Scientist: This site on a Crp/Fnr family transcriptional regulator from Eubacteriales mixes helices rich in leucine and methionine with polar loops and strands. A binder has to cover the greasy surface without stripping water from polar groups it cannot satisfy.

The target sequence is: MGSIFAAMRRCQLFDGIPEEKYQNVLNCLHGEVRAIPKDTILLRIGDCQKRPGVVMSGTLRISLYSEDGNLLTIDRLSRGRVFGETLVCSMSQDSPIQIDALNDTEVLYLDFDPLLLQQENGCPYRMRVTANLLQEMGRGALFLNQKMRILAQNRLRNRIKVYLQGLPVAFNGEIRLEMGRGEMADYLCVDRSALSRELGRMQKEGILTYQGQVIQILDSKFLTA

The starting minibinder, 85 residues with two helices, is: GKEKERKIQENFNKRAEELKKLGEATVDRLRELFKIEKKYSGDSSDSKKMKTEKLDELNASYMKKMGESLQKGFDYLAKAQKIAN

A model of the two together, with the target as the first chain:
């Protein structure tokens, strides 16, 4: 109970709902906690049954698979993140994505029918949850927009440029990343070794320096296009 | 009364229609991304240029659809909330 409410406090879907009302909202949305072992596939490409939910602990990976076995990771979701919401809202019969657990994970499955279908009123805070769902889908659209801008770049340095342009830059040119090198490589759809070599070249050229998750821009023209 | 509740529900249902449009647009965009990645996977400079142009076109179309549906969804929620007050 307390761990469910802790995850709900972190989840934007429940933003603006008093914690003493969480149980009522959970009852309306038929909240169900499930333990998901590492490497479990929660949703396969082609699946007709789609269940949205919230990550309570662990990490889910969202990816596209081609028939040739190519894997394109498009997101990693940690505690408090919503998954499956766009697929449940679509009229599509089958999933174009896979969702799988990268480690032992707990999820809170939700039923969005009270938010989507014509039903008698009985779901407290449904207008708030629905507004939050719209905001979450808007955030997802911006995320997909950024991912596509990166995929449009044919050179790794330009993908790095586009990624960094989307981050807050301190007045001294410092950028703090919220992800490690491997995660950044996944986000940019490149090999980690290729990313590290290119960052090294950029540092030798005097464009930037990096240490851990901090990047210092040395050539201000690099981020201007 | 019941007329007020009916009008609230009507606006709520119209918002649900916009949520469905958002979901469909997102699924369509994912499928089109896959098609573009597969069709323009060649190494030639012409193939890479076409990929960039097609991704830019898809991105612009998607953002227009998303922006329209997001605005309508929020408008319907605002109407429902105003009636409820």
């Amino acid at each position: 109970m307390g761990s469910i409410f802790a995850a709900m406090r972190r989840c934007q879907l429940f933003d603006g709902i008093p914690e003493e009302k969480y149980q009522n909202v959970l009852n309306c949305l038929h909240g169900e906690v499930r333990a998901i072992p590492k490497d479990t596939i929660l949703l396969r490409i082609g699946d007709c049954q789609k269940r949205p939910g919230v990550v309570m602990s662990g990490t889910l990976r969202i990816s596209l698979y081609s028939e040739d076995g190519n894997l394109l990771t498009i997101d990693r979701l940690s505690r408090g993140r919503v998954f499956g919401e766009t697929l449940v809202c679509s009229m599509s019969q089958d999933s174009p994505i896979q969702i799988d657990a990268l480690n032992d994970t707990e999820v809170l499955y939700l039923d969005f029918d009270p938010l989507l279908l014509q039903q008698e009123n009985g779901c407290p805070y449904r207008m708030r949850v629905t507004a939050n769902l719209l905001q979450e889908m808007g955030r997802g659209a911006l995320f997909l927009n950024q991912k596509m801008r990166i995929l449009a770049q044919n050179r790794l340095r330009n993908r790095i440029k586009v990624y960094l342009q989307g981050l807050p830059v301190a007045f001294n040119g410092e950028i703090r990343l919220e992800m490690g090198r491997g995660e950044m490589a996944d986000y940019l759809c490149v090999d980690r070794s290729a990313l590290s070599r290119e960052l090294g070249r950029m540092q030798k050229e005097g464009i930037l320096t990096y240490q851990g998750q901090v990047i210092q821009i040395l050539d201000s023209k690099f981020l201007t296009a | 009364g019941k007329e007020k509740e009916r009008k609230i529900q009507e606006n709520f249902n119209k918002r649900a229609e916009e949520l469905k449009k958002l979901g469909e647009a997102t699924v369509d965009r994912l499928r089109e991304l896959f098609k573009i990645e597969k069709k323009y996977s060649g190494d030639s400079s012409d193939s890479k240029k076409m990929k960039t142009e097609k991704l830019d076109e898809l991105n612009a179309s998607y953002m227009k659809k998303m922006g329209e549906s997001l605005q309508k969804g929020f408008d319907y929620l605002a109407k429902a909330q105003k009636i409820a007050n």

Colleague: Every structure and binding effect here is inferred by computation rather than observed. Each design is compared with the parent sequence, meaning the best one up to that point.

Scientist: Which direction does affinity for the target move with E24Y?

Colleague: Downward, by prediction. E24, on the binder's first helix, rests against target S90 and M91. The tyrosine design has no reliable bound model, so I can only infer that a rigid ring fits there less well than flexible glutamate.

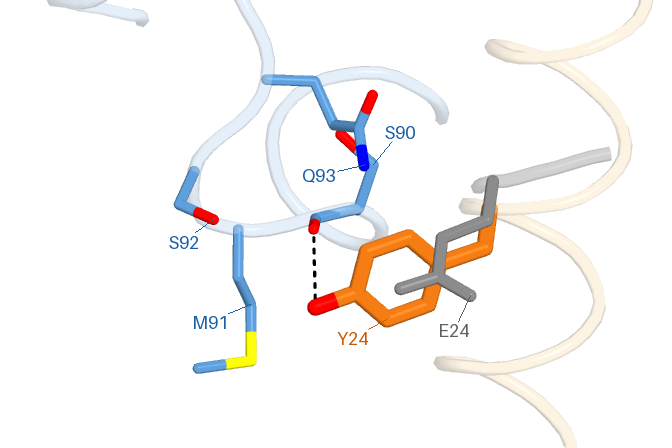
E24Y beside target S90 and M91, with the old side chain gray, the new one orange and target residues blue. Each close-up shows one of several predicted models, with close polar atoms joined by dashes; the text follows the consensus of the predictions, so the two can differ.

Scientist: Does binding get worse or better with L55A?

Colleague: Worse, the prediction says. L55, on the second helix, sits against target L151 and A152. The alanine design cannot be placed with confidence, but shortening the side chain presumably gives up hydrophobic contact.

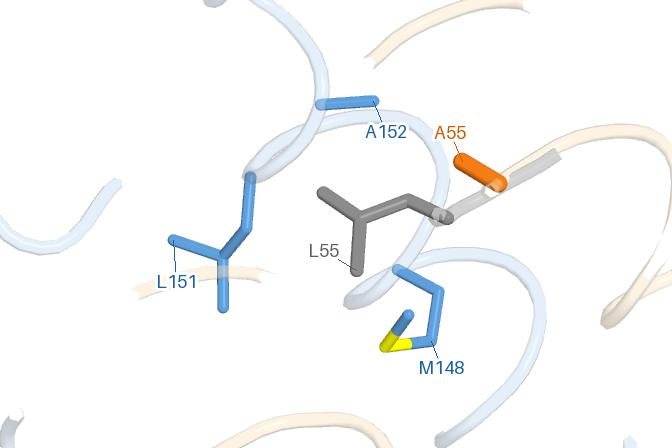
L55A near target M148, L151 and A152.

Scientist: Is G23S a gain-of-affinity mutation?

Colleague: No, it reduces predicted affinity. G23, in the first helix, just grazes target T86, C89, S90 and M137. Where serine would sit is uncertain, though the helix may pass too close to allow even a small side chain.

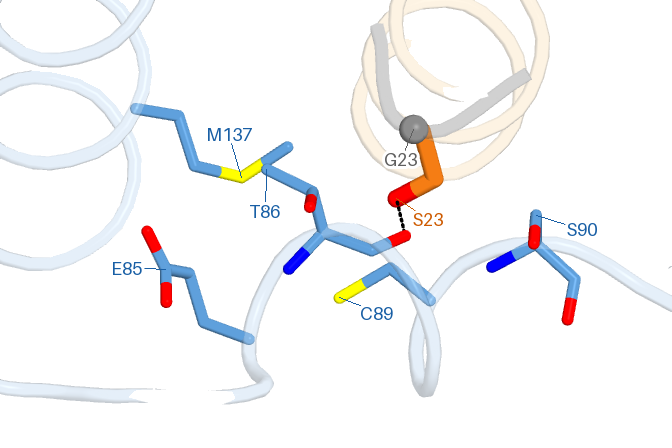
G23S among target T86, C89, S90 and M137.

Scientist: How would you classify R31A: enhancing, neutral or detrimental?

Colleague: Detrimental to computed affinity. From the first helix, R31 hydrogen-bonds to target S92 and the D94 backbone, and forms a salt bridge with D94. No dependable complex emerges for alanine, whose methyl group could supply none of those interactions.

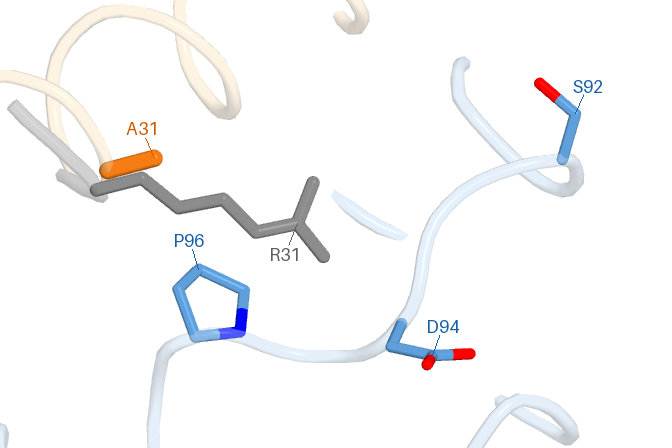
R31A with target S92, D94 and P96.

Scientist: Were the binder to carry L70A, how would it fare against the parent sequence?

Colleague: Likely worse, as modelled. L70, in the second helix, covers target L134 and G138. Glycine leaves room on a helix surface that a partner can fill, and alanine may be too short, although this design's placement is unresolved.

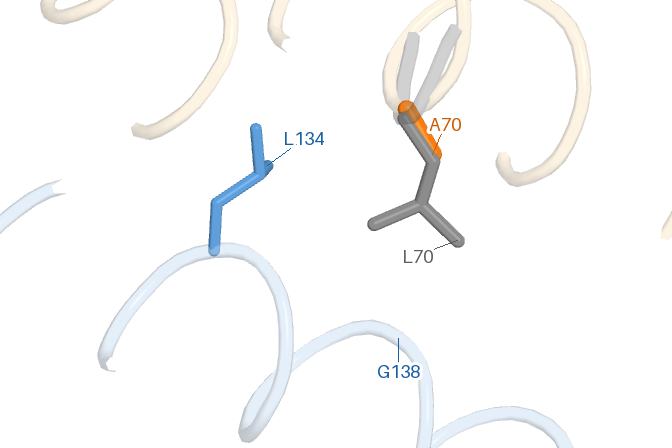
L70A opposite target L134 and G138.

Scientist: Would K51M be a gain or a loss for binding?

Colleague: A predicted loss. K51, on the second helix, lies near target R159, so methionine would remove a repulsion between positive charges. That contact does not explain the result, and there is no trustworthy model of the new interface.

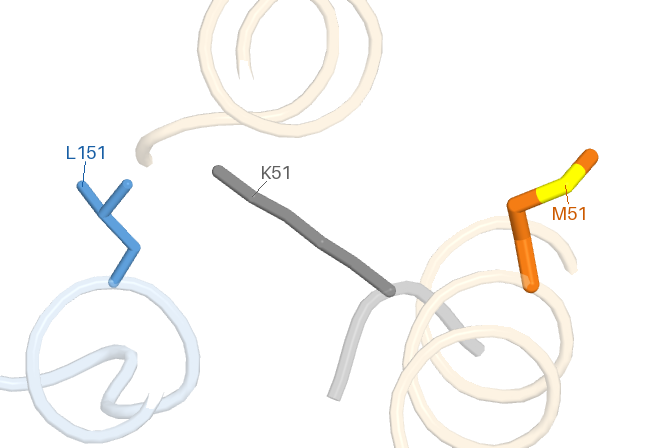
K51M near target L151, with the variant laid onto the earlier design's pose.

Scientist: Which way does affinity move with L55W?

Colleague: Downward, according to the computation. Tryptophan replaces the leucine against target L151 and A152, and the design finds no convincing bound arrangement. Since alanine also loses, this spot probably selects for size and shape as well as greasiness.

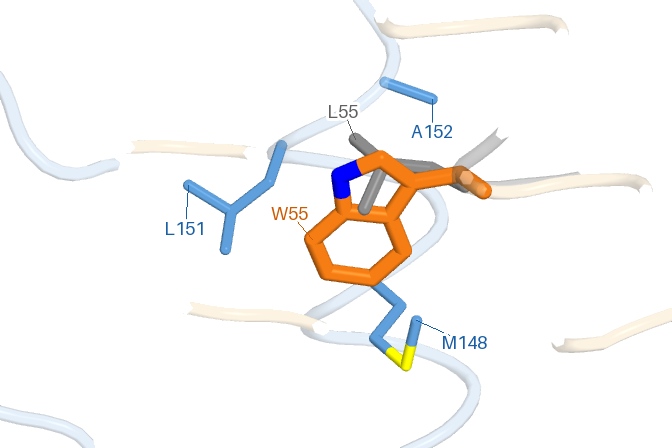
L55W laid onto the earlier design's pose, beside target M148, L151 and A152.

Scientist: Can you tell me whether binding gets worse or better with R15W?

Colleague: It is expected to get worse. R15, in the first helix, donates a hydrogen bond to the target's L115 backbone and leans on T130. The bulky indole may be awkward here, but its contacts cannot be established.

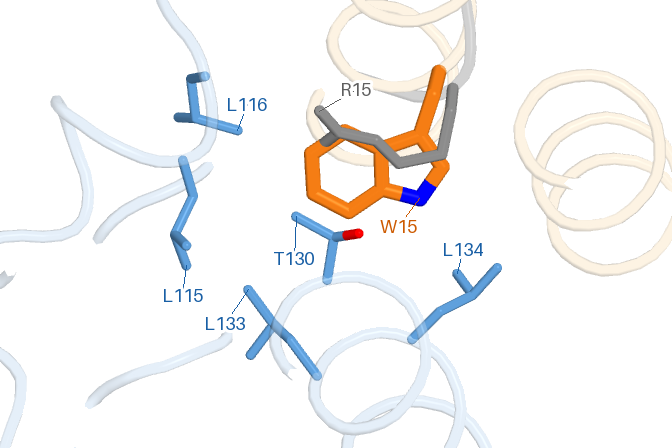
R15W near target L115, L116, T130 and L134.

Scientist: Is F34A a gain-of-affinity mutation?

Colleague: Yes, predicted affinity improves. F34, on the first helix, presses against target Y65 and S66, whereas alanine only brushes L64 and Y65. Binder L30 now reaches target L64, binder E37 meets target L72, and binder R31 trades its hydrogen bond with target S92 for one with Q93. Removing the ring may let the helix settle better. F34A joins the parent sequence.

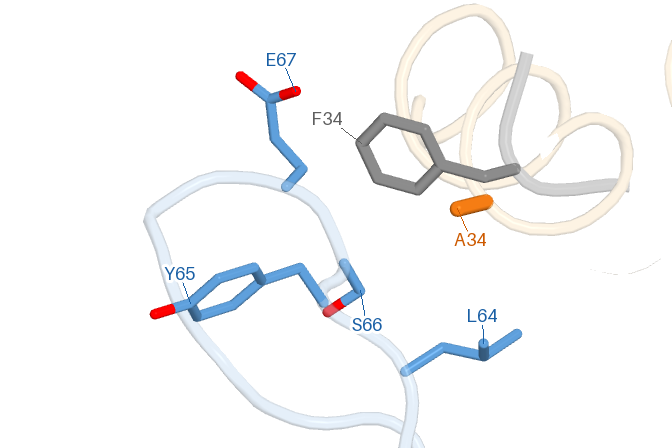
F34A beside target L64, Y65 and S66.

Scientist: Are L22F and N59H together enhancing, neutral or detrimental?

Colleague: Strongly detrimental in the prediction. L22, on the first helix, contacts target M137. N59, on the second, hydrogen-bonds to target N145 and touches M148. Either new ring could crowd the interface, but without a credible complex or separate mutations, neither can take the blame.

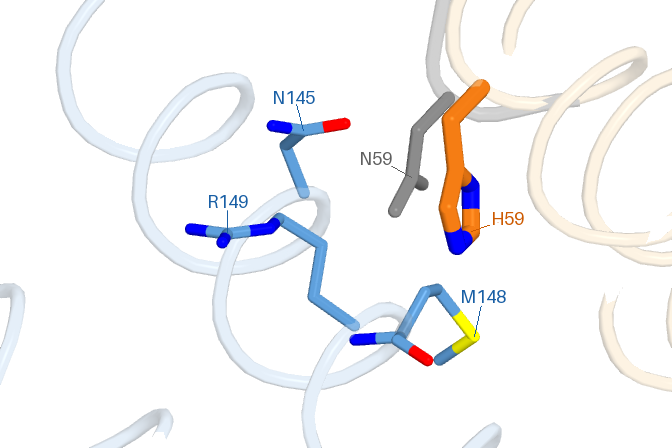
N59H with target N145, M148 and R149.

Scientist: How would a binder carrying L55F and D56N fare?

Colleague: Likely worse than the parent sequence, by computation. On the second helix, L55 lies against target L151 and A152, while D56 only skims A152. The new contacts are uncertain. The result fits a preference for leucine at position 55, though D56N may contribute.

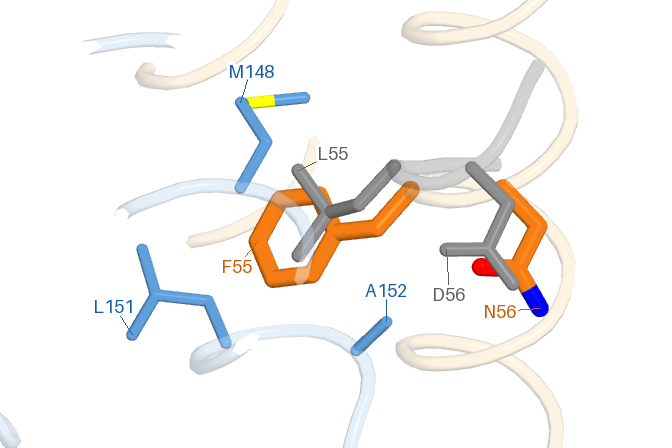
L55F and D56N near target M148, L151 and A152.

Scientist: Would R31K with E68K be a gain or a loss?

Colleague: Neither one, as predicted. R31 hydrogen-bonds to target Q93 and the D94 backbone; lysine instead makes a salt bridge with D94 and touches P96. Binder position 68, on the second helix, has no steady contact either way. Elsewhere, binder D28 gains a hydrogen bond to target Q93, binder L77 meets target M127, and the bond to target N145 passes from binder N59 to R29. These exchanges may balance out, and neither mutation is kept.

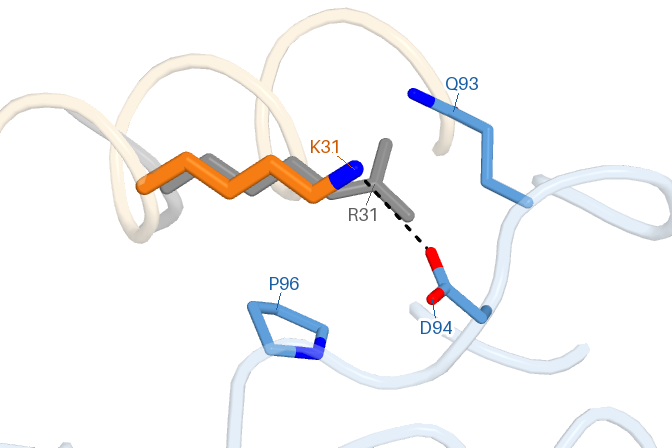
R31K beside target Q93, D94 and P96.

Scientist: In which direction does E37L move affinity?

Colleague: Upward, by a large predicted margin. E37, on the first helix, lies against target L72, while leucine lies against S66. Binder T52 gains a hydrogen bond to target N154, and binder L30 loses contact with target L64. Plausibly, leucine avoids the cost of partly burying an unpaired charge. E37L joins F34A in the parent sequence.

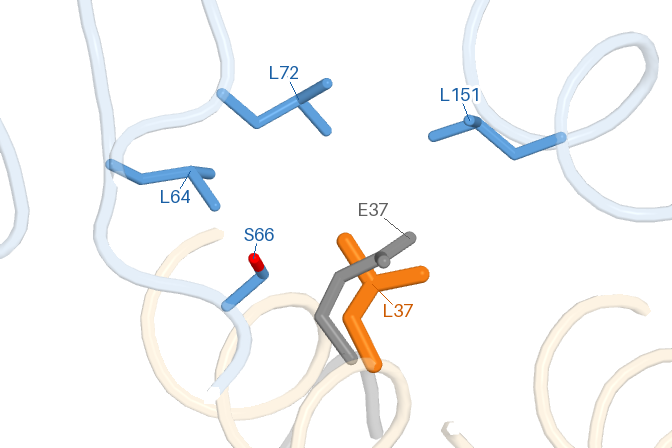
E37L among target L64, S66, L72 and L151.

Scientist: Is binding worse or better with R15F?

Colleague: Most likely neither, the model suggests. The hydrogen bond to the target's L115 backbone goes, but phenylalanine nestles against L116, T130 and L134, and binder L19 adds contacts with target C89 and M137. Hydrophobic packing may repay the lost bond with a ring that fits more easily than tryptophan's. The parent sequence keeps R15.

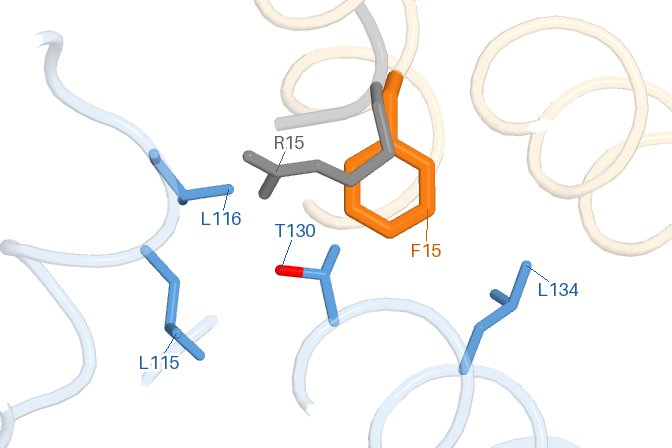
R15F with target L115, L116, T130 and L134.

Scientist: Is F12W with R29T a gain-of-affinity pair?

Colleague: Yes, computed affinity improves. Both are in the first helix. Tryptophan keeps phenylalanine's contacts with target R126 and M127 and adds a hydrogen bond to the L117 backbone, which its ring NH makes possible. R29 touches target L144 and M148, and threonine retains only M148. Binder Q9 also gains a hydrogen bond to the target's E120 backbone, and the binder's K48 backbone gains one to target N154. Neither mutation can be credited alone, and both enter the parent sequence.

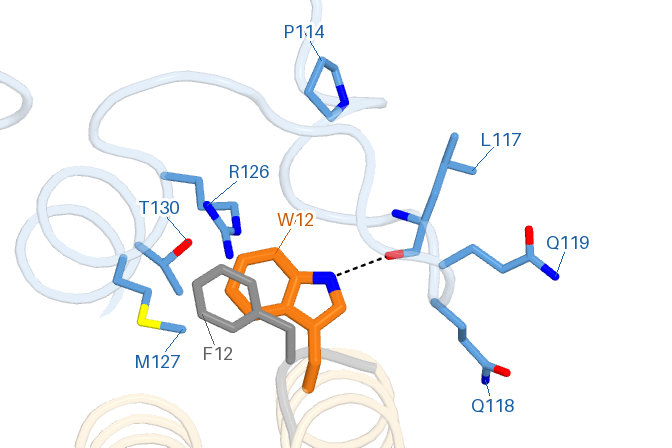
F12W near target L117, R126 and M127.

Scientist: How does K38R classify: enhancing, neutral or detrimental?

Colleague: Neutral for predicted affinity. K38, late in the first helix, makes glancing contact with target S66 and E67. Arginine lies more fully against S66, but it carries the same charge and the extra contact seems to count for little. K38 stays.

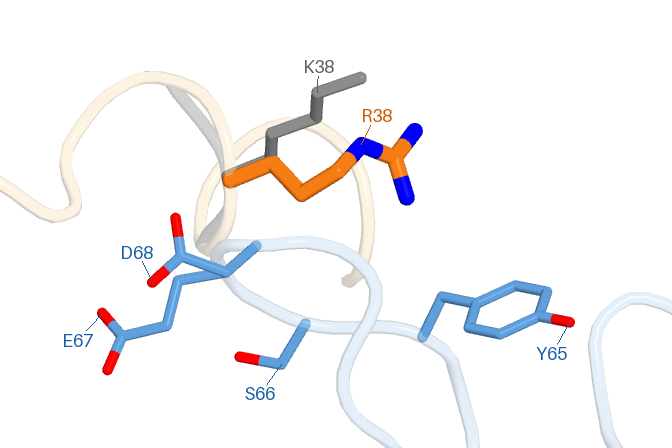
K38R beside target S66 and E67.

Scientist: Were the binder to carry N13E, how would it compare?

Colleague: Likely on par with the parent sequence, as modelled. N13, in the first helix, touches target Q118, while glutamate finds no lasting partner. That contact appears dispensable, and the mutation is not carried forward.

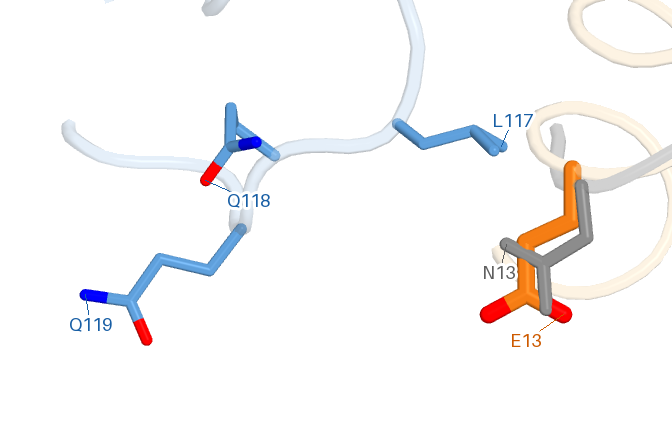
N13E near target L117, Q118 and Q119.

Scientist: Would F74V be a gain or a loss for binding?

Colleague: Neither, by prediction. F74, on the second helix, contacts target L134 and Q135. Valine holds on to L134, and binder L70 picks up target M137, so a smaller hydrophobic residue apparently suffices. The parent sequence retains F74.

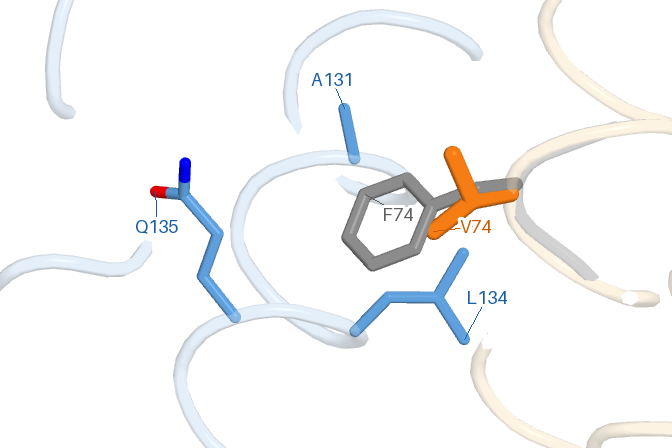
F74V with target A131, L134 and Q135.

Scientist: Which design is best overall?

Colleague: The one carrying F12W, R29T, F34A and E37L. It is predicted to bind far better than the start, and its interface is modelled with confidence.

Its sequence is: GKEKERKIQENWNKRAEELKKLGEATVDTLRELAKILKKYSGDSSDSKKMKTEKLDELNASYMKKMGESLQKGFDYLAKAQKIAN

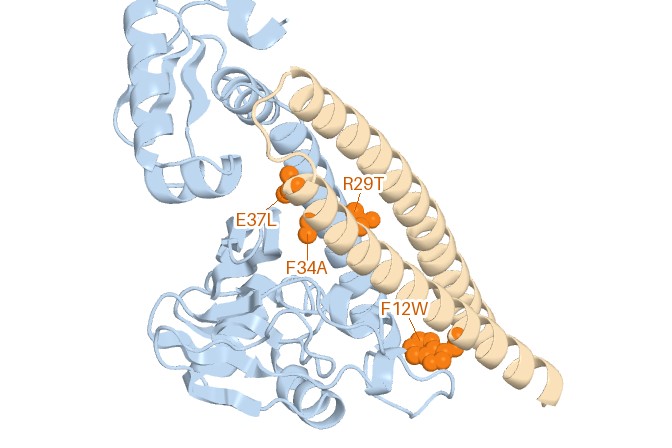
The whole final complex, with the target pale blue, the binder pale orange and side chains that differ from the start as orange spheres.

Scientist: What does this target want from a binder?

Colleague: The predictions favor a fitted hydrophobic face against the target's helices, with binder L55 on target L151 and A152, and binder L70 on target L134 and G138. Facing the target's strand from L64 to S66, they favor a small residue at binder position 34 and, especially, leucine over glutamate at 37. Binder W12 and T29 are favored as a pair.

At the polar edges, they favor a long positive side chain at binder position 31, near target D94, and keeping binder E24 and K51. In the final model, K51 hydrogen-bonds to target N154 and the L151 backbone despite the nearby R159, so a like charge alone is weak grounds for replacing a residue. There is some latitude in the binder, with phenylalanine tolerated at 15, glutamate at 13, arginine at 38 and valine at 74.

The predictions argue against trimming binder positions 31, 55 or 70 to alanine, putting serine in place of G23, introducing tryptophan at 15 or 55, and combining L22F with N59H.